# Editing a nanobody against a putative Hyphomicrobium methyltransferase

The target was a putative uroporphyrin-III c-methyltransferase from Hyphomicrobium.

Target sequence: MATKSVQRQASIGLKRVYDPPSADDGMRVLVDRLWPRGLSKDAAKVDVWMKEAAPSAELRKWFHHEPERWNEFKHRYRQELAANVDAVEYLRELAKSKPLTLLFAAHDTEHNNAVVLLDFLQHGHAPRPQTSPAQAR

Starting nanobody, numbered sequentially rather than by an antibody scheme: EVQLVESGGGLVQTGGSLRLSCTASGSISSFVLLGWYRQVPGTQYELVAGISRSGVTHYEDSVKGRFTISRDNAKNTLYLQMNSLKPEDTGMYYCAGATRARDGLSWGQGTQVTVSS

Predicted structure:
């Protein structure tokens, strides 16, 4: 009678903050450091603006959405998240109890901070497979 | 339906302290997110400090080290101790939270905090 196999492990979703809100979004968490331009509070329906989980201002400015910088951006942002234990733990706690949707303003839906944060929340510090043993020597 | 009622706001000088209280009509432990939000006029509501059901806390960067969120489950009360207050802390402060079943947040009516230079 207690069949609750997936009850507490709600998925974490991604959505552009400019896309329409949906009841299926659960808790809507904006993870950008800057508020989205041209979007009112009422239209955005952000439940939590969690700037502290966003990349540092320095890292964001350095990345500047340059595609060739994407791999290094991911590496440095993961380092920032690993050092930001409080923010990461808080988001993981929320996700255990209620579905989350991470909101971001970037136009590129595949190469943005929210994609990295989502992966980090789900996988943590899991070691990356080495590309070859020669590199590790 | 859970009601949240804030108190403890007021006028204080820069460098002063205030303690906000929020009393819940239902069990405060049912909230997956419970915390203090503030709205500076003309801006968005921001989570100033949050506390999870298991006691994990989060603070906005601008208040870390100055504000402390805590809760007393026996009294069904959430607290915000605000020290070293600055004029930019001026705003309407709301107790708010989310339960597992309800979309969005349940909000209190707010309590005004005004920090003069």
């Amino acid at each position: 009678m207690a069949t609750k196999s997936v009850q507490r492990q709600a998925s974490i979703g991604l959505k552009r903050v400019y896309d329409p809100p949906s009841a299926d979004d659960g808790m809507r968490v904006l993870v950008d450091r800057l508020w989205p331009r041209g979007l009112s509070k009422d239209a955005a329906k952000v439940d939590v603006w969690m700037k502290e989980a966003a990349p540092s201002a320095e890292l964001r400015k350095w990345f500047h959405h340059e595609p060739e910088r994407w791999n290094e951006f991911k590496h440095r942002y993961r380092q920032e998240l690993a050092a930001n234990v409080d923010a990461v733990e808080y988001l993981r706690e929320l996700a255990k109890s209620k579905p989350l949707t991470l909101l971001f303003a970037a136009h590129d839906t595949e190469h943005n901070n929210a994609v990295v944060l989502l992966d980090f929340l789900q996988h943590g510090h899991a070691p990356r497979p080495q590309t070859s043993p020669a590199q590790a020597r | 339906e859970v009601q949240l009622v804030e108190s403890g706001g007021g006028l204080v000088q820069t460098g002063g302290s205030l303690r906000l209280s929020c009393t819940a009509s239902g069990s405060i432990s049912s909230f997956v997110l419970l915390g203090w939000y503030r709205q500076v006029p003309g801006t968005q509501y921001e989570l100033v400090a949050g506390i999870s059901r298991s006691g994990v806390t989060h603070y906005e960067d601008s208040v870390k080290g100055r504000f402390t969120i805590s809760r007393d489950n026996a009294k069904n009360t959430l607290y915000l101790q605000m020290n070293s207050l600055k004029p930019e802390d001026t705003g309407m402060y709301y107790c708010a939270g989310a339960t597992r079943a309800r979309d969005g947040l349940s909000w209190g009516q707010g309590t005004q905090v005004t920090v003069s230079s």

Nothing was measured in the laboratory, and every structure and outcome here is a computed prediction.

## 1. Y59->N

The edit Y59->N replaced a tyrosine in the binder's CDR2 that only grazed target E52. Computed binding was far weaker than for the starting design, which was retained. The variant could not be placed reliably on the target. So marginal a contact did not explain the loss, although the ring may have supported the nanobody's own structure.

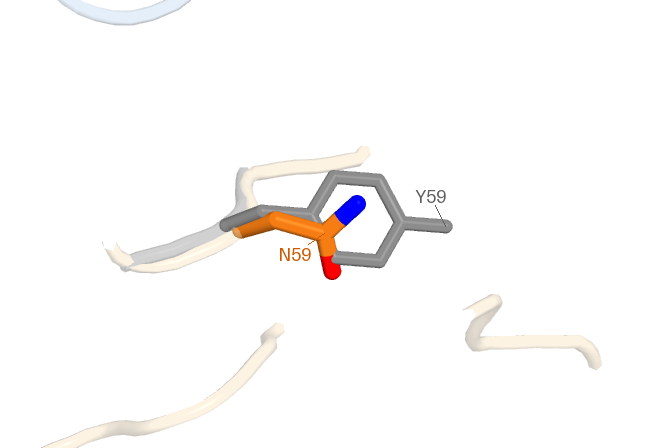
Y59->N laid onto the earlier pose, with the old side chain gray and the new one orange; target residues, blue in other close-ups, are too distant to be drawn. The close-ups each come from a single predicted structure, whose polar contacts are dashed; only those that persist from model to model count as bonds in the text.

## 2. L33->H/S52->T

Binder L33, in CDR1, lay against target M27, Y90 and L94, while S52, in CDR2, touched and hydrogen-bonded to target E93. With L33->H/S52->T, the nanobody was predicted to rank above the starting design, and it became the best design so far.

H33 kept the packing against M27 and L94 and formed a hydrogen bond to Y90. T52 gave up the bond to E93 but rested against both Y90 and E93. Elsewhere, binder Q44 gained a hydrogen bond to the backbone of target K41. Histidine's polar ring and threonine's extra methyl group may each suit a tyrosine, which offers both a hydroxyl and a nonpolar face, but neither edit was tested alone.

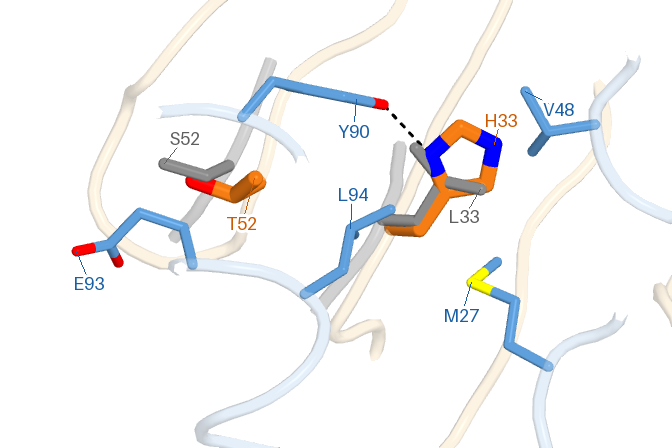
L33->H/S52->T with target M27, V48, Y90, E93 and L94.

## 3. G104->N

In the binder's CDR3, G104->N added a side chain to a glycine that lightly brushed target D47. The edit worsened predicted binding and was dropped. N104 found no stable partner on the target. Glycine allows backbone shapes that most residues resist, and the loop may have depended on that freedom.

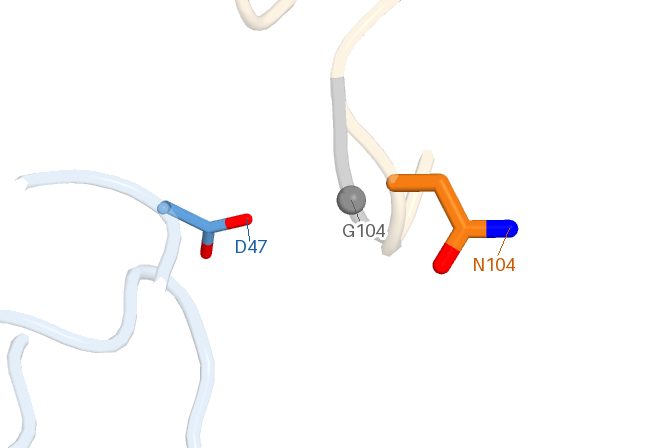
G104->N beside target D47.

## 4. H33->F

The edit H33->F put a nonpolar ring in place of the binder histidine that contacted target M27 and L94 and hydrogen-bonded to Y90. The variant was expected to fall far behind the best design so far, so H33 stayed.

No dependable binding pose emerged. Phenylalanine cannot form the hydrogen bond, but neither could the original leucine, which did occupy this site. The larger, rigid ring may therefore have fitted poorly.

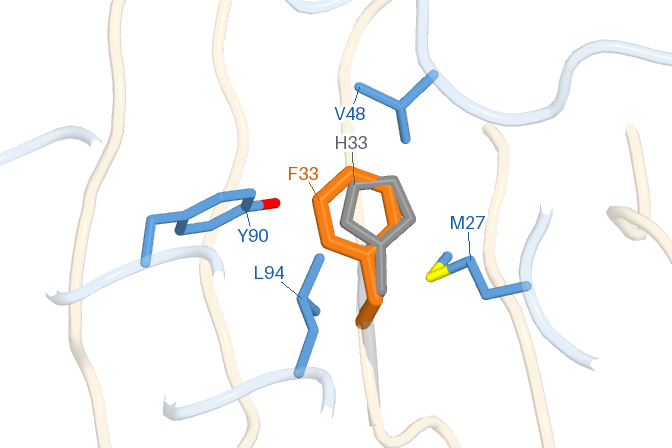
H33->F laid onto the earlier pose, with target M27, V48, Y90 and L94.

## 5. D103->N

Binder D103, in CDR3, rested against target A23, and D103->N removed its charge with little change in shape. Tighter binding was computed, and the edit was carried forward.

N103 hydrogen-bonded to the backbone of A23, while binder Q44 lost its bond to target K41. Unlike a charged aspartate, asparagine can donate a hydrogen bond to a backbone carbonyl, which plausibly explained the gain. Removing a negative charge near target D24 may also have helped.

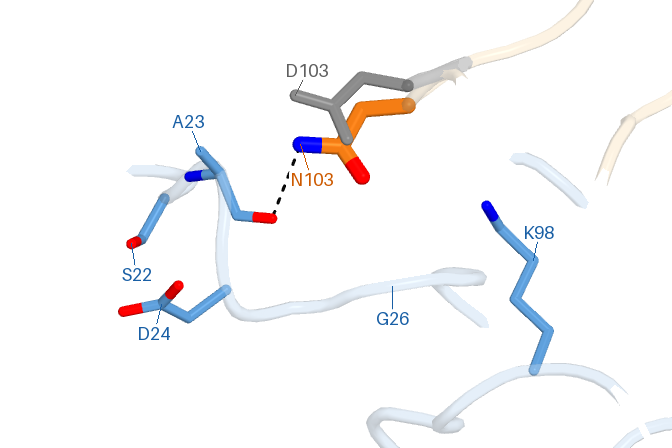
D103->N with target S22, A23, D24, G26 and K98.

## 6. V32->I/L105->W

The edits V32->I/L105->W enlarged two hydrophobic binder residues: V32 in CDR1, which touched target S97, and L105 in CDR3, which touched target D47. The variant's predicted binding ranked far below that of the best design so far, and neither edit was kept.

I32 reached target K98 as well as S97, and W105 still met D47. However, the hydrogen bonds from binder I51 to target Y90 and from binder R100 to target S97 disappeared, as did the packing of binder E46 against target W49. The added bulk may have shifted the binder, although the effects of the two edits could not be separated.

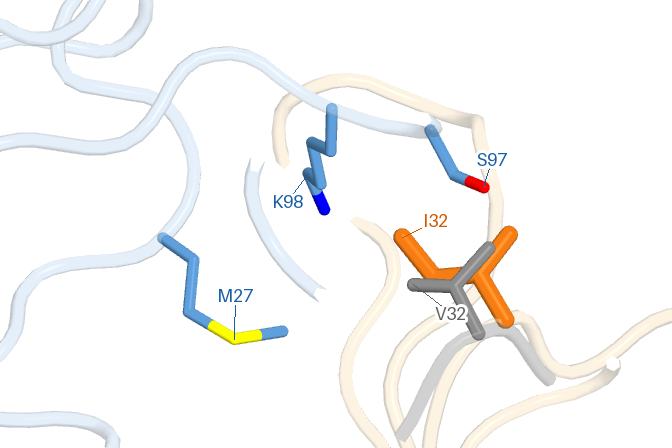
V32->I with target M27, S97 and K98.

## 7. R100->A

The edit R100->A shortened an arginine in the binder's CDR3 that lay against target S97 and hydrogen-bonded to its backbone. This improved modelled binding, and the variant became the best design so far.

A100 made only glancing contact with target S97 and K98, while binder H33 gained packing against target V48. The arginine's hydrogen bond may have been worth less than the cost of holding a long, positively charged side chain near K98.

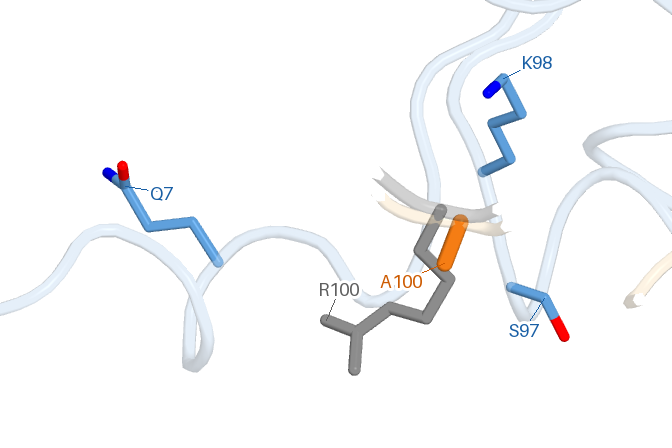
R100->A with target Q7, S97 and K98.

## 8. A100->K

Binder A100 only skimmed target S97 and K98, and A100->K returned a positive charge to that position. The variant was predicted to come out behind the best design so far, and alanine was retained.

K100 engaged those residues no more closely, although binder L47 gained contact with target V48. Since both lysine and arginine fared worse than alanine, a long cationic side chain near target K98 was probably unfavorable.

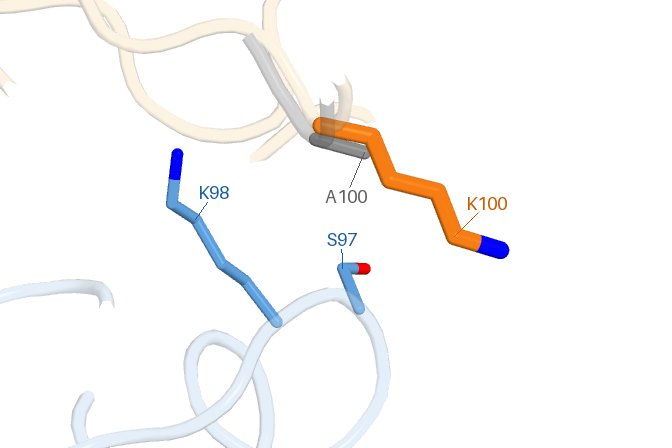
A100->K with target S97 and K98.

## 9. G104->Q

The edit G104->Q placed a longer amide at the binder glycine bordering target D47. Binding was computed to weaken, and the edit was discarded. Q104 made no lasting target contact, and binder H33 lost its packing against target V48, although the backbone of binder A100 gained a hydrogen bond to target K98. As with asparagine, the side chain may have disturbed the loop without finding a partner.

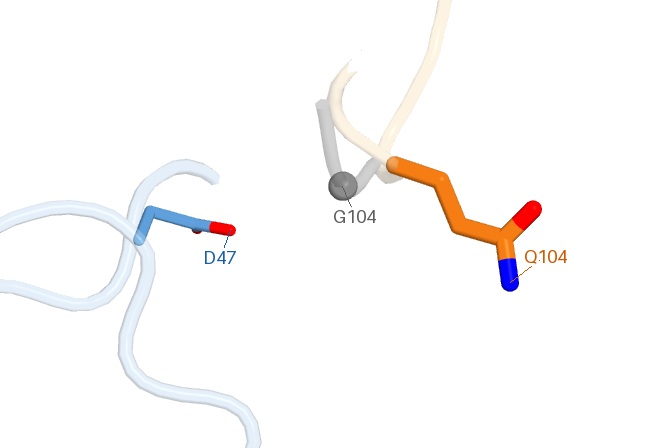
G104->Q beside target D47.

## 10. H58->M

Binder H58, in CDR2, sat against target M50, E52 and Y90 and hydrogen-bonded to E52. With H58->M, the nanobody was predicted to rank alongside the best design so far, which stayed unchanged.

M58 kept the contacts with M50 and Y90 but lost those with E52, and binder H33 no longer packed against target L94. The hydrogen bond thus seemed dispensable, perhaps because methionine's nonpolar packing compensated.

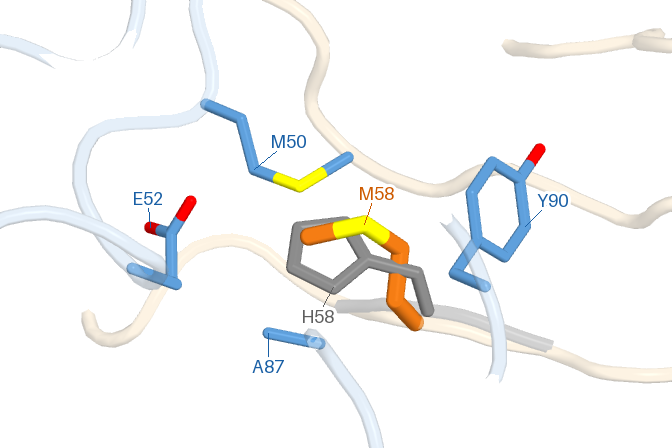
H58->M with target M50, E52, A87 and Y90.

## 11. L105->S

The edit L105->S exchanged the binder leucine resting on target D47 for a small polar residue. It greatly worsened predicted binding and was not kept.

S105 had no persistent target contact. Binder H33 lost target V48, binder I51 lost its backbone hydrogen bond to target Y90, and binder E60 came close to the like-charged target E52. New CDR3 contacts with target A23 and K98 did not compensate. Such scattered changes suggested that leucine helped to seat the whole binder.

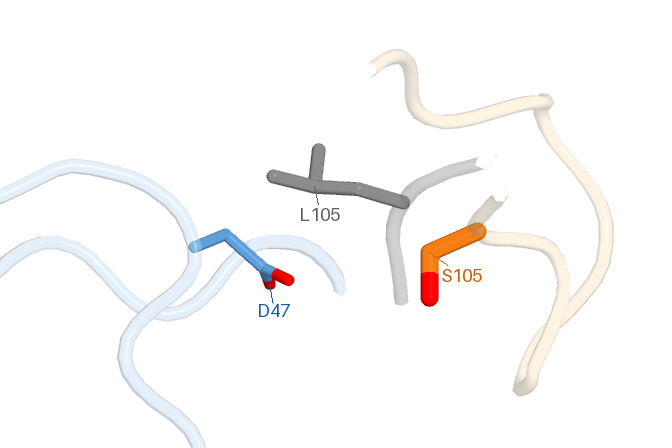
L105->S beside target D47.

## 12. G50->L/T99->S

Binder G50, in CDR2, scarcely met target Y90, while T99, in CDR3, hydrogen-bonded through its backbone to target K98. The variant G50->L/T99->S was expected to trail the best design so far by a wide margin, and both edits were dropped.

S99 preserved the backbone bond and L50 packed against Y90, but binder H33 lost target V48 and L94, and binder E46 lost target W49. Leucine may have crowded the region around Y90, though a cost from T99->S could not be excluded.

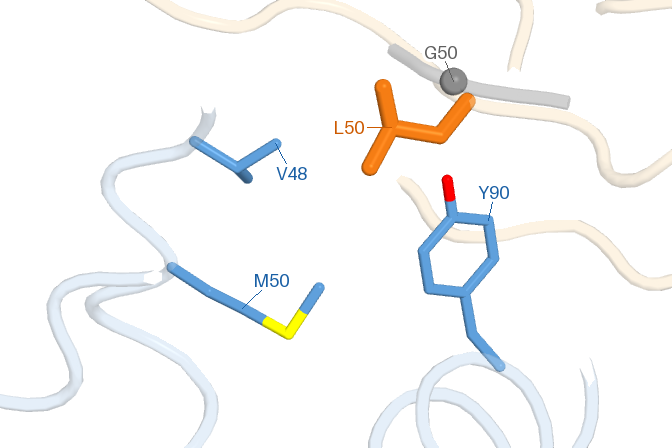
G50->L with target V48, M50 and Y90.

## 13. H58->F

The edit H58->F replaced the binder histidine that touched target M50, E52 and Y90 and hydrogen-bonded to E52. Computed binding was essentially unaltered, and histidine was retained.

F58 packed against the same residues and also target A87, but the hydrogen bond was gone, as was the salt bridge between binder E60 and target K51. Broader packing may have balanced these polar losses.

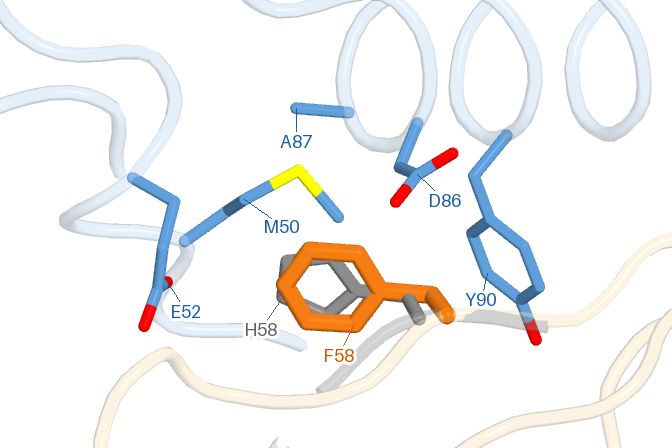
H58->F with target M50, E52, D86, A87 and Y90.

## 14. H58->N

The edit H58->N put a smaller polar side chain at the same binder position, where histidine met target M50, E52 and Y90. In predicted binding, the variant ranked far below the best design so far and was set aside.

Like methionine, N58 touched M50 and Y90, so its own contacts did not explain the difference. Elsewhere, binder I51 lost its bond to target Y90, and binder D61 lost its packing against target E52. Asparagine may have offered too little surface to fill the site as histidine, methionine and phenylalanine did.

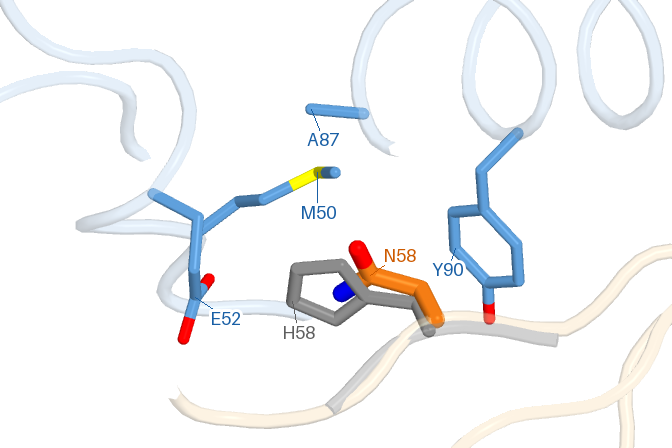
H58->N with target M50, E52, A87 and Y90.

## 15. I51->V

Binder I51, in CDR2, hydrogen-bonded to target Y90 through its backbone. The edit I51->V left modelled binding about the same and was not adopted. V51 kept the bond, probably because a similar branched side chain left the backbone in place.

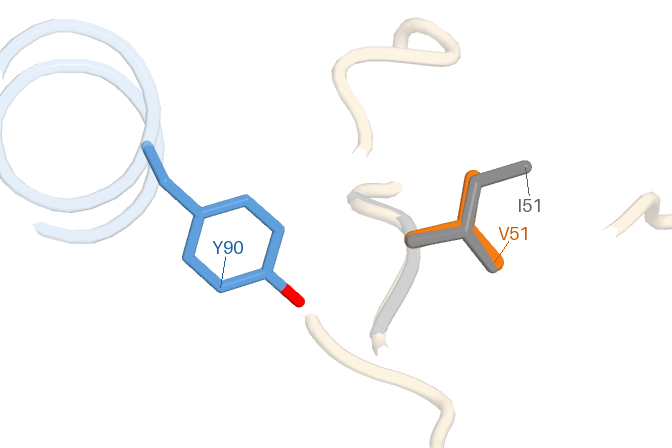
I51->V beside target Y90.

## The best design and what the target favored

The best design overall carried L33->H/S52->T/R100->A/D103->N. It was predicted to bind far better than the starting nanobody, with a confidently modelled interface.

Final sequence: EVQLVESGGGLVQTGGSLRLSCTASGSISSFVHLGWYRQVPGTQYELVAGITRSGVTHYEDSVKGRFTISRDNAKNTLYLQMNSLKPEDTGMYYCAGATAARNGLSWGQGTQVTVSS

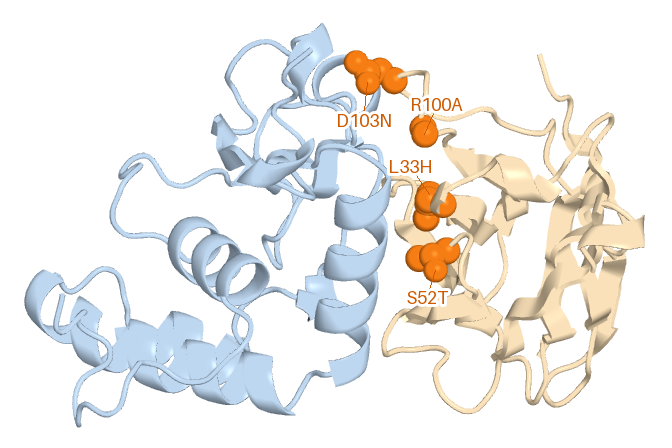
The final complex, with the target pale blue, the binder pale orange and the side chains that differ from the start as orange spheres.

The predictions favored a close fit around the target helix bearing Y90, E93 and L94. Histidine at binder position 33 and threonine at 52, introduced together, combined packing with a hydrogen bond to Y90. They were accompanied by V56, by a bond from S54 to target E93, and by a backbone bond to Y90 from position 51, where isoleucine and valine served about equally. Position 58 appeared to need a substantial side chain against target M50 and Y90, whether histidine, methionine or phenylalanine.

In CDR3, which held target K98 through backbone hydrogen bonds, the predictions favored a small, neutral alanine at 100, asparagine at 103 facing target A23, and glycine at 104 and leucine at 105 beside target D47. The binder's framework also took part, with Y37 bonded to the backbone of target D47 and E46 and E60 forming salt bridges to target K51, although these positions were never varied.

The predictions disfavored a long cationic side chain at binder position 100, amides at 104, serine at 105, phenylalanine at 33, and asparagine at 58 or 59. Extra bulk at 32, 50 or 105 also accompanied large predicted losses, but was tested only in paired edits.